The target is a four-helix bundle protein from Candidatus Nomurabacteria, and the binder is a nanobody.

Target sequence: MEIPIVQKTYEVYKGVVDINNHLDKRWRYSLGHSLEESVLALLDSLIMAKHAPKPIKISYLLKSMSHLEISRLKLRLFLEFKVVKNETNLFKIQLHNEEIGKMLGGGG

Starting nanobody: QVQLQESGGGLVQAGGSLRLSCAVSGIDVSDSYNYWYRQAPGKQRELVAIISKDGDTGYADSAKGRFTISRDNTKNTVYLQMDNLKPEDTAVYYCNAFKKVHDYWGQGTQVTVSS

In silico complex, binder last:
Amino acid sequence: MEIPIVQKTYEVYKGVVDINNHLDKRWRYSLGHSLEESVLALLDSLIMAKHAPKPIKISYLLKSMSHLEISRLKLRLFLEFKVVKNETNLFKIQLHNEEIGKMLGGGG
Amino acid sequence: QVQLQESGGGLVQAGGSLRLSCAVSGIDVSDSYNYWYRQAPGKQRELVAIISKDGDTGYADSAKGRFTISRDNTKNTVYLQMDNLKPEDTAVYYCNAFKKVHDYWGQGTQVTVSS
Repeated sequence: MEIPIVQKTYEVYKGVVDINNHLDKRWRYSLGHSLEESVLALLDSLIMAKHAPKPIKISYLLKSMSHLEISRLKLRLFLEFKVVKNETNLFKIQLHNEEIGKMLGGGG
Repeated sequence: QVQLQESGGGLVQAGGSLRLSCAVSGIDVSDSYNYWYRQAPGKQRELVAIISKDGDTGYADSAKGRFTISRDNTKNTVYLQMDNLKPEDTAVYYCNAFKKVHDYWGQGTQVTVSS
């Protein structure tokens, strides 16, 4: 249940790190770092939700939804500013984020 | 005004093929990112395929090897070729164009795959 969503988010994080390792310095320490932080925040809140007592689990799931939406926005900025030349790896991340969103909408 | 209009849906037997078209007006498809989504009854909408301004593509695992997104810039039209269709592919299919900060959506076309 939570293993697939955490595993998928970990894959997103690895994908972002790999993209960042190939970015120009200008982007790596600005938008790239910002996206990486947002994905880590998503991962953190999902793990907190996994271990949270039932009365507070929903608050961590809501934080996860917010971090996911922020990550989606930052990916759109990557596209808009053409931060990477080959966008195939960004699309893989978009597809993973869609799967994560389905898992959160389905119960987390 | 930007408009997207899907067509090409219908009833098809399992194993068959359909090609969906998304006619776009108001923007050039060559200057947008184009997406196909689908939504089955009682399920959440899911992303199926992506094509970039430069023609790079991405596919959901459920679509890889069976679906192909493409674009004809002279007709300002985006396509989704769907082969080896399965009953699980039954859904309303929506095209989307993303340009700058705007998402533009079509009204959807029904695809029904009978067993």

The site is a mostly helical surface, where target L79, F91 and L95 lie among charged residues such as R76, E87 and K102. All structures and binding outcomes here are computed predictions, and none has been measured. Numbering runs sequentially along each chain, without an antibody scheme. Each mutant is made from, and compared with, the best design so far, called the parent sequence.

## Mutant 1

Q: Binder S52 rests on target F91, while binder G58 grazes target F91 and L95. Do S to G at position 52 and G to V at position 58 strengthen predicted binding?

A: Yes, greatly, and this becomes the parent sequence. V58 packs against target F91 and K92, while G52 only brushes F91. Binder D56 moves its hydrogen bond from target E87 to T88, and binder D54 loses its salt bridge to target K82. Added nonpolar packing and extra room near F91 may both help.

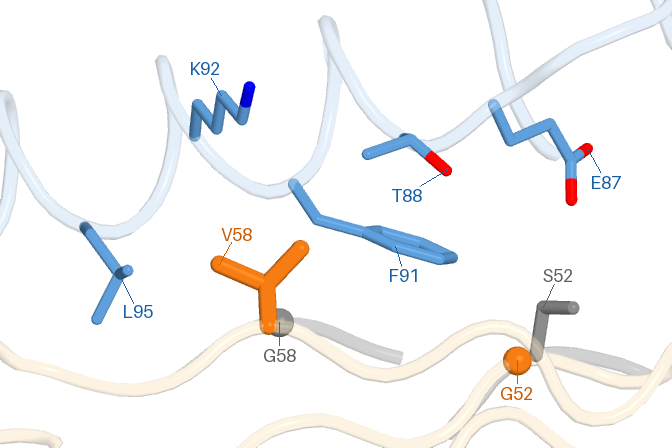
Positions 52 (S to G) and 58 (G to V), with old side chains gray, new ones orange, and target residues including F91 and K92 blue. Throughout, dashed lines are the polar contacts of just the one model drawn; a bond that most other predictions lack is treated as absent in the text.

## Mutant 2

Q: Binder D56 hydrogen-bonds to target T88, and binder V58 contacts target F91 and K92. Would D to S at position 56 with V to Y at position 58 make binding weaker or stronger?

A: Much weaker, by prediction, so neither is kept. S56 loses the bond, while Y58 bonds to T88 and meets F91 but leaves K92. Tyrosine may be too bulky here.

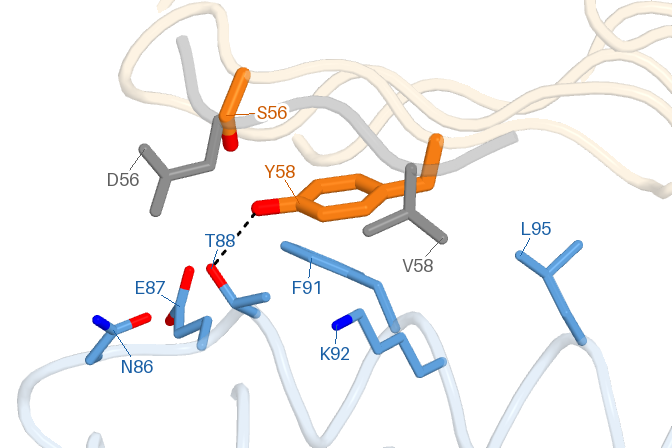
Positions 56 (D to S) and 58 (V to Y), with target T88, F91 and K92.

## Mutant 3

Q: Binder Y33 lies against target L79, E87 and F91, hydrogen-bonding to E87; binder Y59 grazes target L95. How do Y to F at position 33 and Y to N at position 59 affect the bound state?

A: The modelled complex is destabilised, and the parent sequence stays. F33 keeps the packing but lacks the hydroxyl that bonds to E87, a plausible cost. N59 still grazes L95.

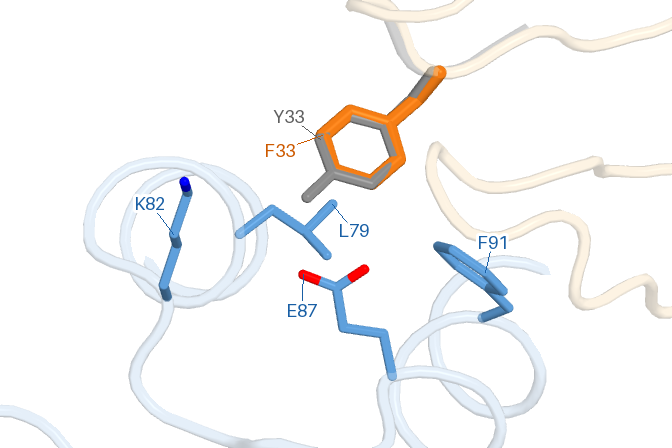
Y to F at position 33, with target L79, E87 and F91.

## Mutant 4

Q: Binder Y35 touches and hydrogen-bonds to target Q94, and binder D103 forms a salt bridge with target R76. What is the outcome of Y to H at position 35 and D to W at position 103?

A: Severely impaired predicted binding; both are dropped. No reliable pose emerges. Tryptophan cannot form the salt bridge and histidine may fall short of Q94, so either could be responsible.

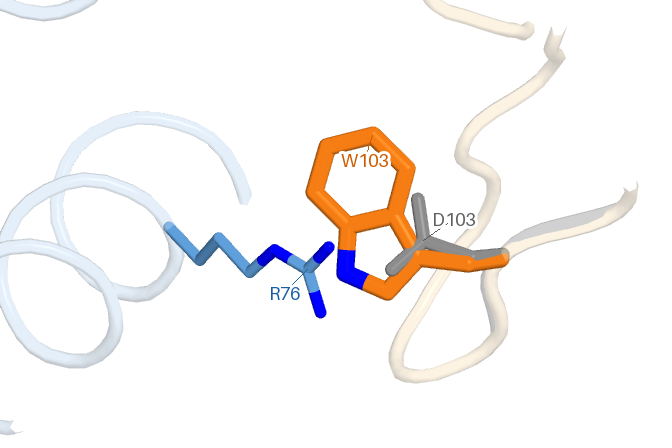
D to W at position 103, laid onto the parent pose beside target R76.

## Mutant 5

Q: Binder Y33 contacts target L79, E87 and F91, which binder G52 also brushes. Do Y to L at position 33 and G to R at position 52 strengthen predicted binding?

A: No, it gets far weaker, and neither is kept. The nanobody cannot be placed with confidence, though arginine could plausibly crowd F91.

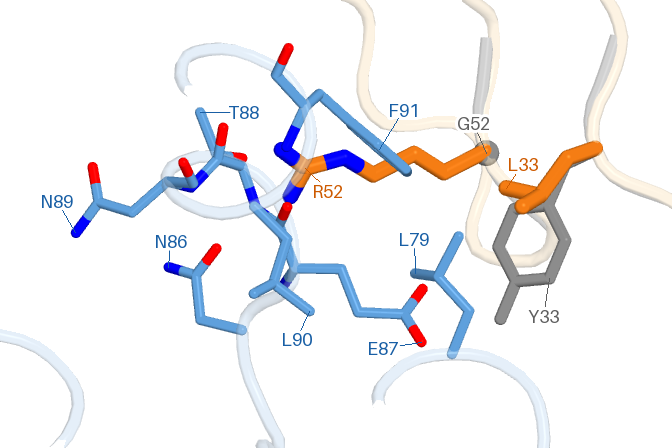
Positions 33 (Y to L) and 52 (G to R), laid onto the parent pose near target L79, E87 and F91.

## Mutant 6

Q: Binder Y33 and Y35 hydrogen-bond to target E87 and Q94, respectively. Would Y to M at position 33 with Y to L at position 35 weaken or strengthen binding?

A: Weaken it greatly, the prediction says, so the parent sequence stands. The pose is uncertain. Neither replacement has a hydroxyl, and losing both bonds may be the cause.

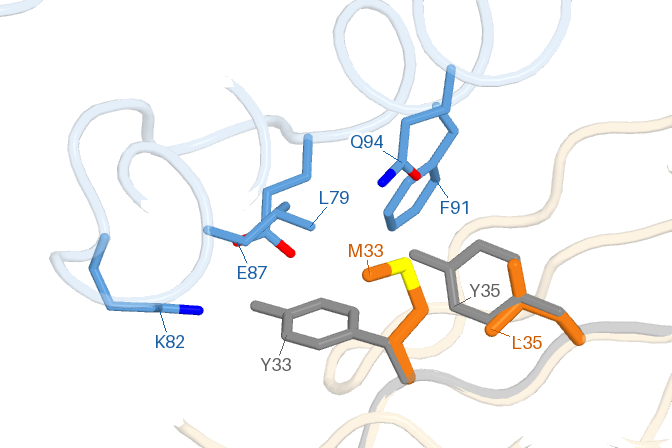
Positions 33 (Y to M) and 35 (Y to L), laid onto the parent pose near target E87 and Q94.

## Mutant 7

Q: Binder Y33 bonds to target E87, and binder G52 skims target F91. How do Y to R at position 33 and G to A at position 52 affect the bound state?

A: It is strongly destabilised in the prediction, and both are discarded. Yet R33 forms a salt bridge with E87 and bonds to the backbone of target L79, while both new residues pack against F91. These contacts do not explain the loss.

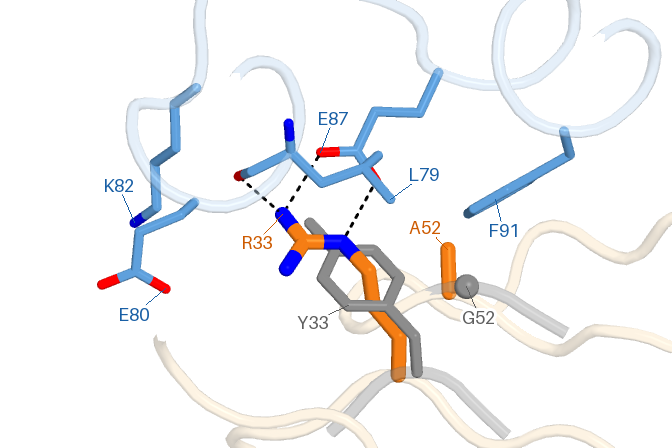
Positions 33 (Y to R) and 52 (G to A), with target L79, E87 and F91.

## Mutant 8

Q: Binder Y33 touches target L79, E87 and F91; binder N34 has no stable target contact. What follows from Y to V at position 33 and N to M at position 34?

A: Essentially unchanged predicted binding, so the parent sequence remains. V33 keeps L79 and F91 but loses E87, and M34 finds no partner. Binder Y37 gains hydrogen bonds to target R76 and E98, and binder Y35 meets R76, which may compensate.

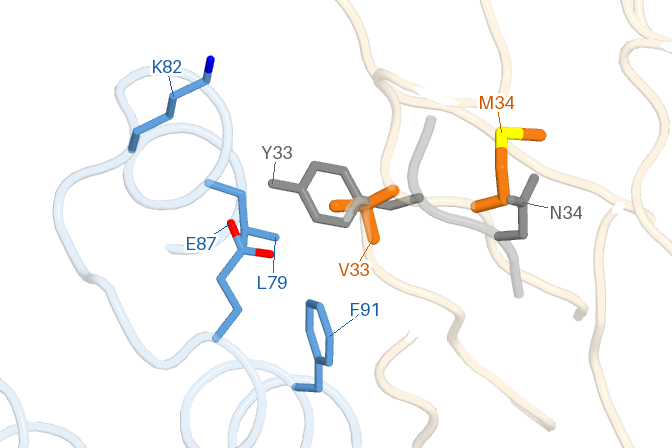
Positions 33 (Y to V) and 34 (N to M), with target L79, E87 and F91.

## Mutant 9

Q: Binder Y33 rests on target L79, E87 and F91, with binder G52 just reaching F91. Do Y to N at position 33 and G to Y at position 52 strengthen predicted binding?

A: No, it weakens sharply, and neither is retained. The nanobody sits differently: N33 bonds to the backbone of target E80, while Y52 bonds to that of L79 and touches target K82. The earlier pose may lack room for a ring at position 52.

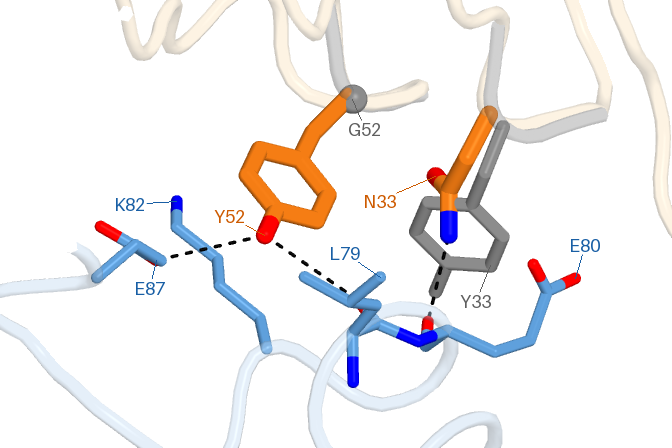
Positions 33 (Y to N) and 52 (G to Y), with the parent laid onto the new pose near target L79, E80 and K82.

## Mutant 10

Q: Binder Y33 bonds to target E87, and binder Y59 skims target L95. Would Y to D at position 33 with Y to K at position 59 make binding weaker or stronger?

A: Weaker, as computed; both are dropped. D33 touches target F91 but puts a negative charge near E87, probably a repulsive pairing, even though binder K53 gains a salt bridge to E87. K59 still skims L95.

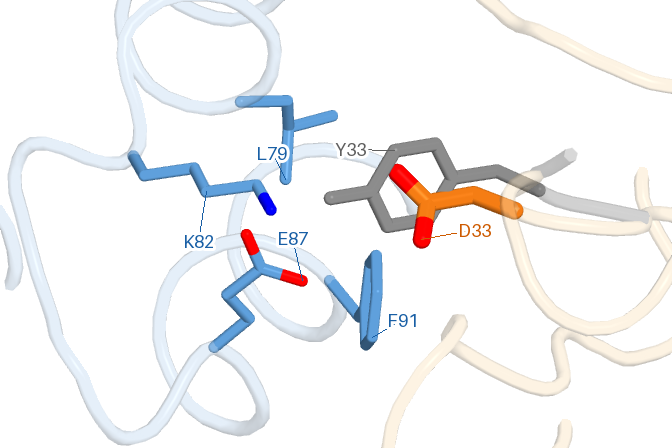
Y to D at position 33, with target E87 and F91.

## Mutant 11

Q: Binder D56 bonds to target T88, and binder F98 lies against target R76. How do D to P at position 56 and F to Y at position 98 affect the bound state?

A: Its predicted stability is about the same, and the parent sequence stays. Y98 preserves the R76 contact. P56 only grazes target T88 and F91, suggesting that the T88 bond is dispensable.

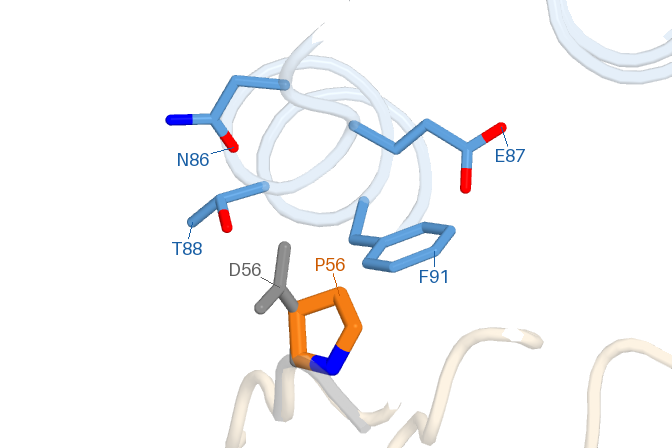
D to P at position 56, with target T88 and F91.

## Mutant 12

Q: Binder I50 packs against target F91, and binder V101 brushes target E80. What is the outcome of I to L at position 50 and V to T at position 101?

A: Impaired predicted binding, so neither is kept. L50 and T101 make the same contacts as before, leaving the decline unexplained.

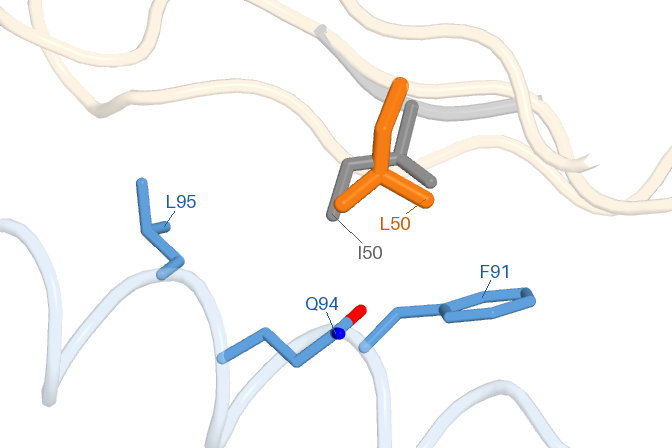
I to L at position 50, with target F91, Q94 and L95.

## Mutant 13

Q: Binder Y33 contacts target L79, E87 and F91, and binder F98 contacts target R76. Do Y to L at position 33 and F to W at position 98 strengthen predicted binding?

A: No, it becomes much weaker; both are discarded. W98 reaches target E80 as well as R76, but L33 retains only L79. Losing both E87 and F91 there may outweigh the added contact.

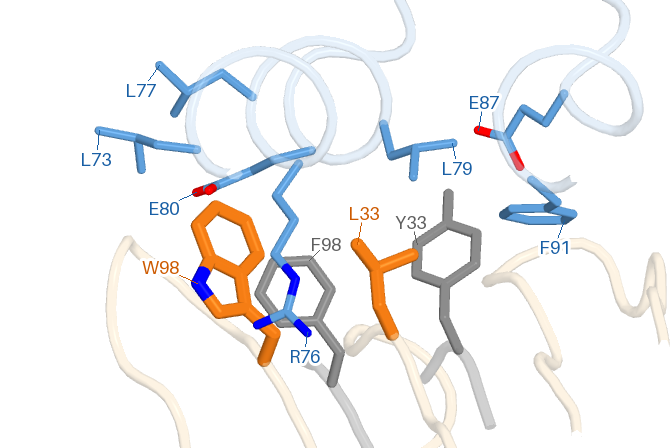
Positions 33 (Y to L) and 98 (F to W), with target R76, L79, E80 and F91.

## Mutant 14

Q: Binder Y33 and D56 hydrogen-bond to target E87 and T88, respectively. Would Y to H at position 33 with D to R at position 56 make binding weaker or stronger?

A: Weaker is the prediction, and the parent sequence stands. H33 keeps tyrosine's partners and its hydrogen bond, while R56 bonds to target N86 instead. The smaller ring or the reversed charge might be responsible.

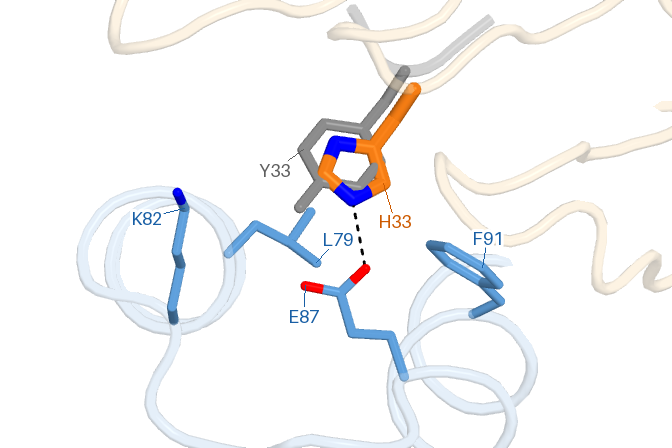
Y to H at position 33, with target L79, E87 and F91.

## Mutant 15

Q: Binder Y33 touches target L79, E87 and F91; binder V58 touches target F91 and K92. How do Y to L at position 33 and V to T at position 58 affect the bound state?

A: The modelled complex is greatly destabilised, so neither is retained. L33 meets target R76 and L79, and T58 meets target F91 and L95. Binder D56 loses its bond to target T88. New R76 contacts from binder Y35, Y37 and N96 apparently cannot offset poorer nonpolar packing around F91.

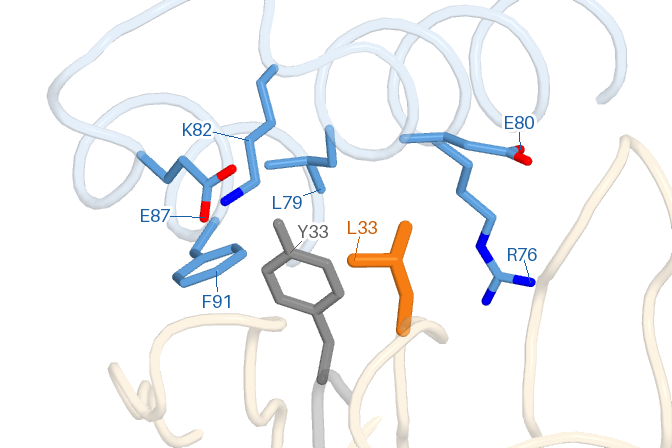
Y to L at position 33, with target R76, L79 and F91.

## Mutant 16

Q: Binder V101 grazes target E80, and binder D103 pairs with target R76. What follows from V to G at position 101 and D to E at position 103?

A: Improved predicted binding, making this the parent sequence. G101 still grazes E80 and E103 keeps the salt bridge, so the contacts alone give no explanation. Glutamate's reach or glycine's flexibility may let the loop settle better.

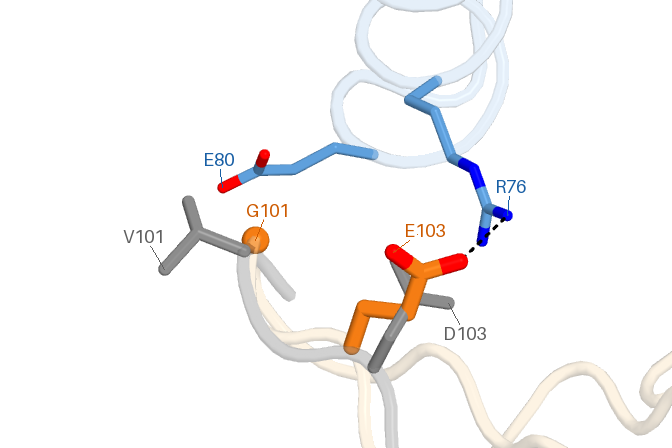
Positions 101 (V to G) and 103 (D to E), with target R76 and E80.

## Mutant 17

Q: Binder D56 bonds to target T88, while binder H102 has no lasting target contact. Do D to N at position 56 and H to T at position 102 strengthen predicted binding?

A: No, it stays about the same, and neither is kept. N56 bonds to target N86 and T88, T102 remains unengaged, and the backbone of binder G101 bonds to target E80. The extra bonds may merely replace bonds to water.

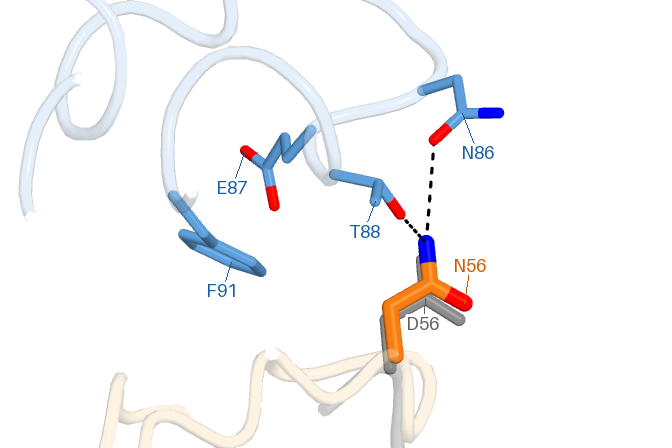
D to N at position 56, with target N86 and T88.

## What the target favors

The best design is mutant 16, predicted to bind far better than the start. It carries S to G at position 52, G to V at position 58, V to G at position 101 and D to E at position 103.

Final nanobody: QVQLQESGGGLVQAGGSLRLSCAVSGIDVSDSYNYWYRQAPGKQRELVAIIGKDGDTVYADSAKGRFTISRDNTKNTVYLQMDNLKPEDTAVYYCNAFKKGHEYWGQGTQVTVSS

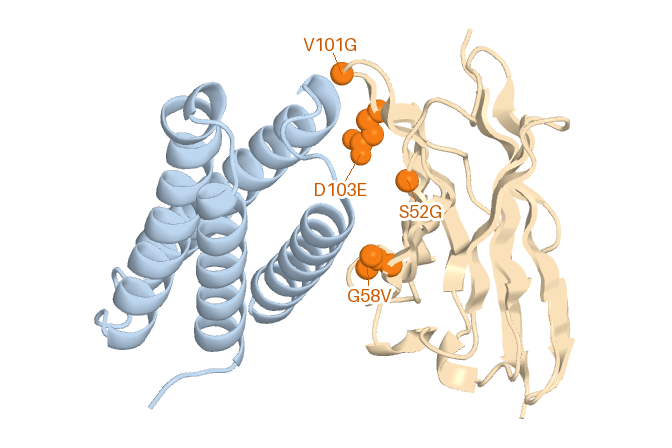
The final complex, with the target pale blue, the binder pale orange and side chains that differ from the start as orange spheres.

The predictions favor nonpolar packing around target F91 from binder Y33, I50 and V58, with glycine at position 52. Binder Y33 and Y35 add hydrogen bonds to target E87 and Q94. Target R76 suits an aromatic residue at binder position 98 and an acid at 103, best as E103 together with G101. In the framework, left unchanged throughout, binder L47 covers target L95 and E98, while binder Q44 and E46 engage target K102.

Because changes come in pairs, individual effects remain inferences. Binder position 56 appears to tolerate proline or asparagine. The predictions argue against bulk at binder position 52, tyrosine or threonine at 58, and most replacements of Y33, where only valine alongside M34 holds level.